Tuning a nanobody against a GntR-type helix-turn-helix domain

A lysine flanked by glycines stands out from the site considered here, on an HTH gntR-type domain-containing protein. The binder is a nanobody, and residues are numbered sequentially along each chain rather than by an antibody scheme. All structures and binding effects below are computed estimates that only experiments could confirm.

Target: MGDHLNLIISNSSGKPIYEQITAQIKNSILSGELQEGEALPSMRALAKDLRISVITTKRAYEDLERDGFVVTVAGKGCFVAPRNLELMREEQRKRVEQTLEQAVEQAQAASITLEEMQQMLSLLYEEG

Starting nanobody: EVQLVESGGGLVQAGGSLRLSCVASGITVEDSVLAWYRQPPGNERDWVATIVDEYRPYADSVKGRFTVSRDNAKNTLYLQMNSLEPEDTATYYCWDVENDIWGQGTLVTVSS

The lysine is target K76. In the starting model, the nanobody's CDR1 and CDR2 meet it and target F79, CDR3 lies by target A39, P41 and A45, and the framework covers the target loop around G37. Each step swaps a few binder residues in the template, the best design so far, and is judged against that template.

Step 1. Change: D53→N + D100→G. In CDR2, D53 forms a salt bridge with target K76. In CDR3, D100 rests on target A45, near the like charge of target D49. Predicted effect on the binder's hold on the target: far looser. No reliable complex emerges. Neutral asparagine cannot keep the salt bridge, which may cost more than any repulsion that glycine relieves.

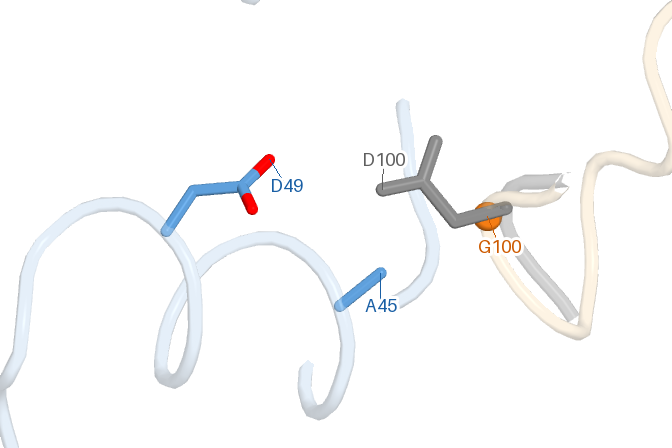
D100→G beside target A45 and D49, with the old side chain in gray, the new residue in orange and the target's residues in blue. In every panel, a dashed line is a polar contact in that particular model; only those that persist from model to model count as bonds in the text.

Step 2 tries V33→I + D100→Y. V33, in CDR1, sits against target K76 and F79, and D100 lies by target A45 and D49. The pair is predicted to weaken binding greatly, and the model cannot place the nanobody with confidence. Both swaps add bulk, so crowding is plausible. Removing the negative charge near target D49 has again not been enough.

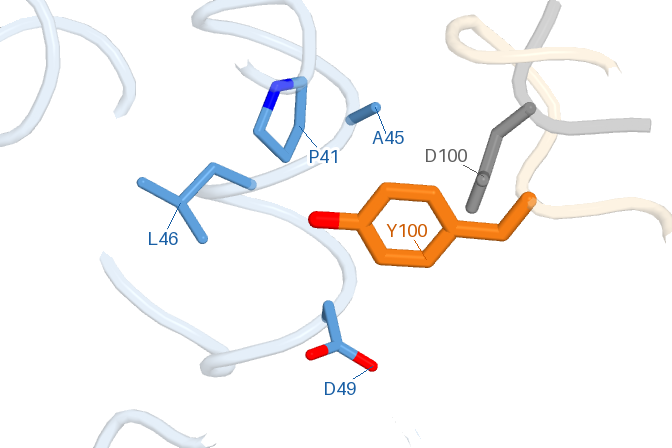
D100→Y with target P41, A45, L46 and D49.

Step 3 moves to CDR2 with R56→T + P57→Y. R56 has no lasting contact, while P57 lies against target G37. In this variant, predicted recognition of the target is much poorer. There is no dependable structure to inspect, and the old contacts do not reveal which swap is responsible.

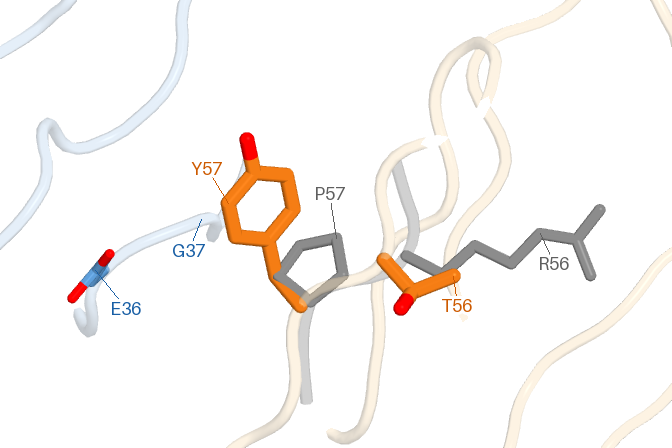
P57→Y and R56→T near target E36 and G37.

Step 4. Change: V33→W + D100→E, replacing the valine against target K76 and F79 and the aspartate on target A45. Expected effect on the hold: far looser. The binding mode becomes uncertain. Tryptophan may be too large for the valine's space, and glutamate keeps the negative charge near target D49.

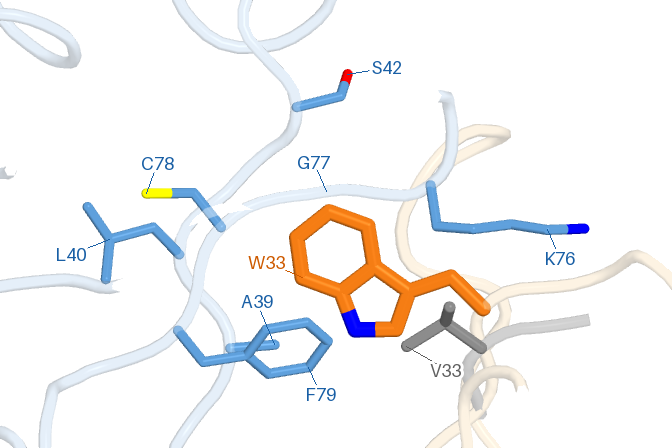
V33→W among target A39, S42, K76 and F79.

Step 5 combines V52→E + P57→N + E98→T. V52, in CDR2, contacts target K76 and F79, P57 meets target G37, and E98, in CDR3, only grazes target S42. Together the swaps sharply weaken predicted binding, leaving no trustworthy complex. One suspect is the glutamate at 52, since a charge pressed against an aromatic ring gives up its water for little return.

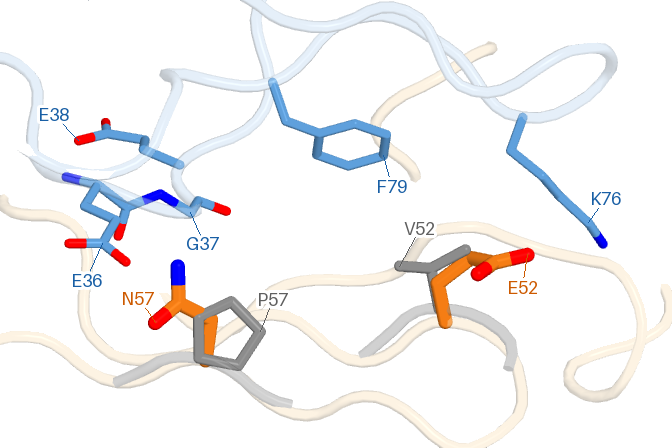
V52→E and P57→N near target G37, K76 and F79, with the variant laid onto the earlier design's pose.

Step 6 tests D53→V + V97→P. D53 pairs with target K76, and V97, in CDR3, leans on target A39. In this variant, modelled recognition is poorer. V53 hardly reaches the lysine. P97 keeps the contact with target A39 and gains a main-chain hydrogen bond to target S42. Binder E98 also bonds to that serine, and binder W95 reaches target A39. The lost salt bridge may outweigh these gains.

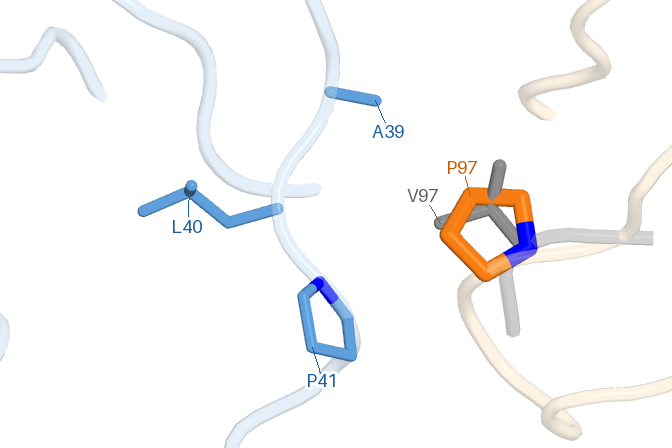
V97→P beside target A39, L40 and P41.

Step 7. Change: V33→I + Y55→E + A59→K. V33 touches target K76 and F79, while in CDR2 Y55 covers target G37 and A59 brushes target Q35. Predicted effect on the hold: much looser. The nanobody finds no convincing placement. Trading an aromatic ring for a charge could remove useful packing. Every enlargement of position 33 has also fared badly, though always alongside other swaps.

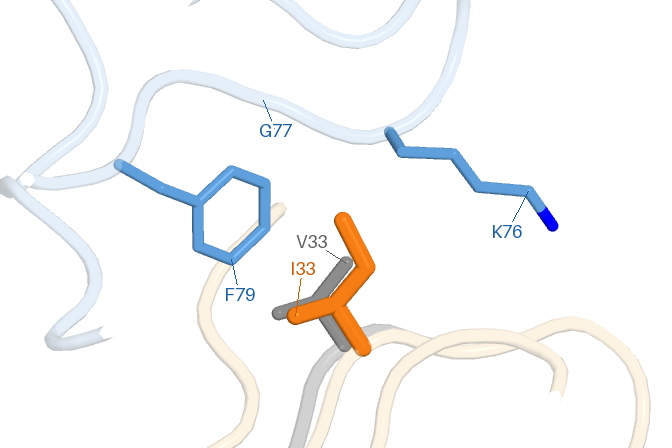
V33→I beside target K76, G77 and F79.

Step 8 makes V97→I + D100→E, at the residues resting on target A39 and A45, respectively. The pair is computed to weaken binding severely, with no well-defined complex. Each swap adds just one carbon, which suggests that CDR3 has little room to spare here.

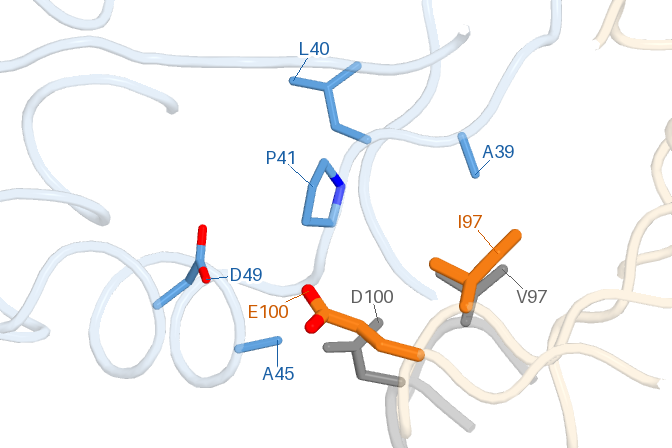
V97→I and D100→E with target A39, P41, A45 and D49.

Step 9 tries R56→K + P57→G. Of the two old residues, only P57 has a steady partner, target G37. In this variant, predicted recognition is far poorer, and the docking is unreliable. Lysine preserves the charge, so suspicion falls more on glycine, which offers no side chain to cover the target loop and may loosen CDR2.

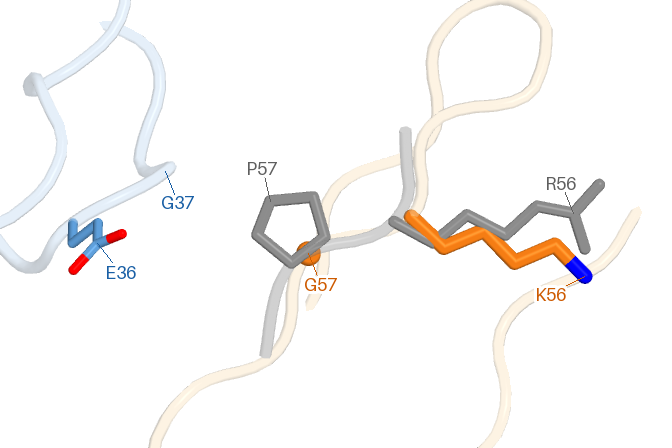
P57→G and R56→K near target E36 and G37.

Step 10. Change: E30→D + V97→G. E30, in CDR1, makes no regular contact, and V97 leans on target A39. Predicted effect on the hold: tighter. This variant becomes the template. D30 has no steady partner either, but G97 forms a main-chain hydrogen bond with target S42. Binder W95 now reaches target A39 and L40, and binder D53 lies against target K76. The contacts of binder D60 with target Q35 and binder D100 with target A45 are lost. Removing the valine probably lets CDR3 settle closer, although the two swaps are not tested apart.

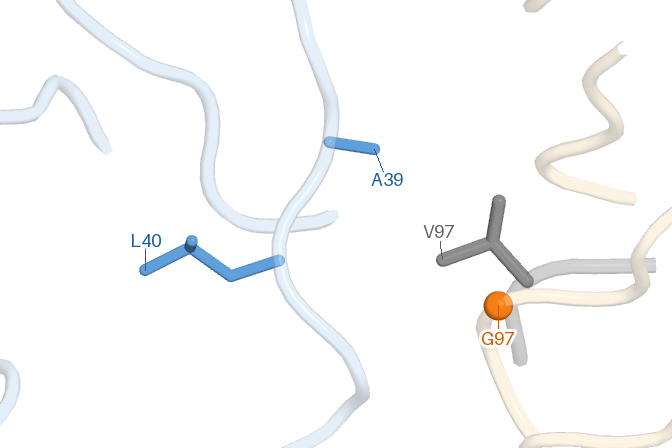
V97→G beside target A39 and L40.

Step 11 introduces V52→I + N99→D. V52 sits against target K76 and F79, and N99, in CDR3, skims target A45. The pair is predicted to improve binding, and both swaps join the template. I52 contacts target V73 and F79, while binder V33 loses touch with F79. D99 remains at the margin. The longer hydrophobic side chain at 52 is the likelier contributor, as it spans more of this nonpolar patch.

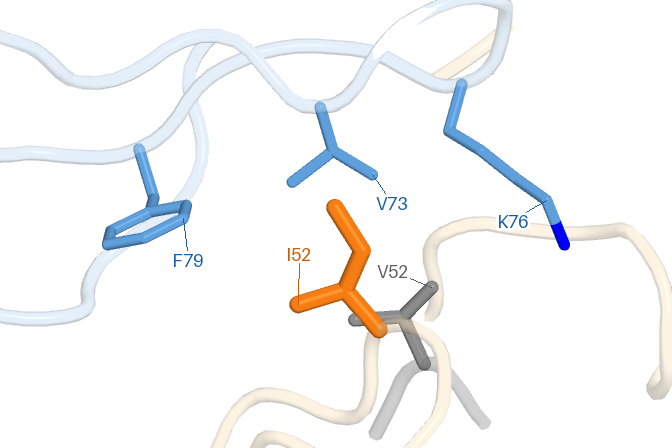
V52→I with target V73, K76 and F79.

Step 12 tests P57→Q + G97→S. P57 lies on target G37, and G97 bonds through its backbone to target S42. In this variant, computed recognition is intact but no better, so the template stays. Q57 still meets target G37. S97 keeps the main-chain bond and adds hydrogen bonds to the backbone of target L40 and S42. The salt bridge to target K76 passes from binder D53 to D31, and binder Y55 shifts from target G37 to V73. Serine seems small enough to fit, but extra hydrogen bonds need not bring a net gain.

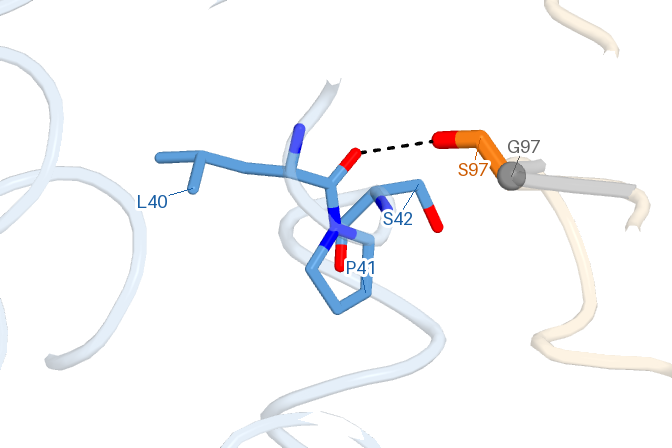
G97→S beside target L40, P41 and S42.

Step 13. Change: D31→Y + G97→H. D31, in CDR1, is in only faint contact with target K76, and G97 bonds to target S42. Expected effect on the hold: far looser. Y31 makes a backbone hydrogen bond to the lysine. H97 bonds to the backbone of target L40 and rests on S42, but the main-chain bond to that serine is gone. Despite some gains elsewhere, binder Y37, Y55 and W95 lose their packing on target E38, F79 and L40, respectively. Histidine may be wedging the surfaces apart.

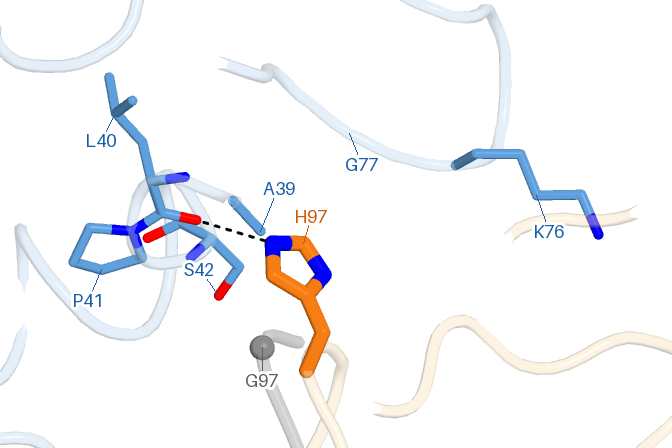
G97→H with target A39, L40, S42 and K76.

Step 14 tries P57→L + G97→W, replacing the proline on target G37 and the glycine bonded to target S42. The pair greatly weakens predicted binding, and no credible complex is found. Tryptophan probably cannot fit where two backbones approach so closely, so this says little about leucine at 57.

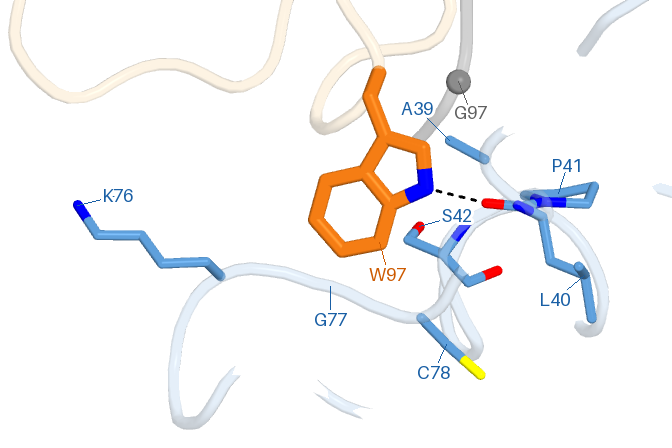
G97→W among target A39, L40, S42 and K76.

Step 15 combines L34→M + E54→D + P57→F. Neither L34 in CDR1 nor E54 in CDR2 has a steady target partner, and P57 touches target G37. In this variant, predicted recognition is better, and all three swaps enter the template. M34 and D54 stay out of contact, while F57 extends from target G37 to F79 and P82. Binder D30 gains a salt bridge and a backbone hydrogen bond to target K76. Binder V33 trades its packing on K76 for target A39, and binder Y55 leaves target G37.

The added nonpolar contact of F57 is a plausible cause, but it cannot be a simple liking for rings, since tyrosine fared badly here in step 3. That variant had an extra hydroxyl, an accompanying R56→T and an earlier template, any of which could matter.

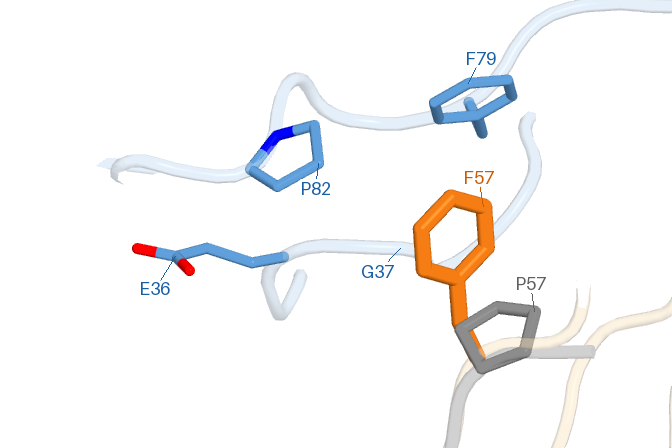
P57→F with target E36, G37, F79 and P82.

Step 16. Change: D30→G + E98→L. In this template, D30 has a salt bridge to target K76 and E98 has one to target R44, with backbone hydrogen bonds to target K76 and S42, respectively. Predicted effect on the hold: far looser. The model no longer settles on a complex. Neither replacement can form a salt bridge, and losing both at once is the likely reason.

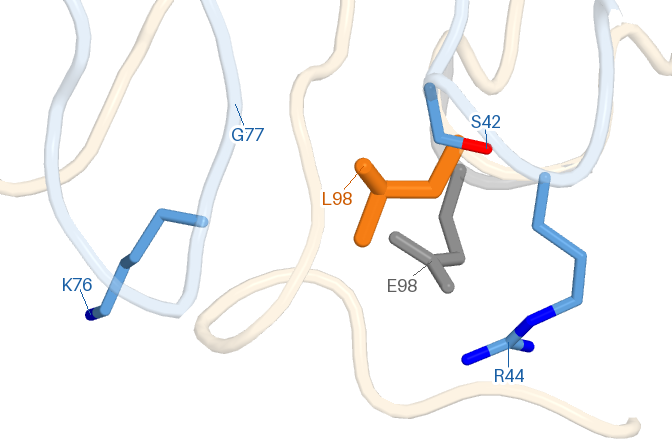
E98→L near target S42, R44 and K76, with the variant laid onto the earlier design's pose.

The best design overall is the template from step 15, carrying E30→D + L34→M + V52→I + E54→D + P57→F + V97→G + N99→D. It is predicted to bind far better than the starting nanobody, with a confidently modelled interface.

Final nanobody: EVQLVESGGGLVQAGGSLRLSCVASGITVDDSVMAWYRQPPGNERDWVATIIDDYRFYADSVKGRFTVSRDNAKNTLYLQMNSLEPEDTATYYCWDGEDDIWGQGTLVTVSS

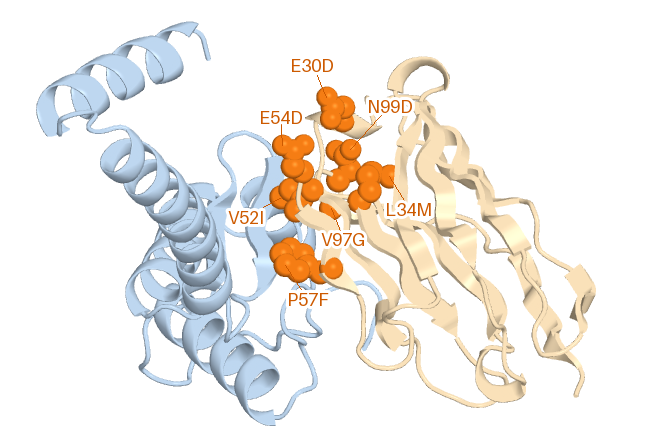
The whole final complex, with the target in pale blue, the binder in pale orange and the side chains that differ from the start as orange spheres.

For this target, the predictions favor acidic partners for its basic residues: binder D30 and D53 for target K76, and binder E98 for target R44. They favor hydrophobic cover for target V73, F79 and P82, supplied by binder I52, Y55 and F57. In CDR3 they favor glycine at 97, with serine tolerated, which allows a main-chain bond to target S42 while binder W95 lies on target A39, L40 and P41. Binder Y37, W47 and T50, never varied, hold the target loop at G37 and E38.

The predictions argue against bulk at binder positions 33 and 97, charges at 52 and 55, and removing the acids that pair with target K76 and R44. Binder D100 is best left alone despite its nearness to target D49, as no variant replacing it does well. Because every step changes several residues, these preferences remain inferences about combinations.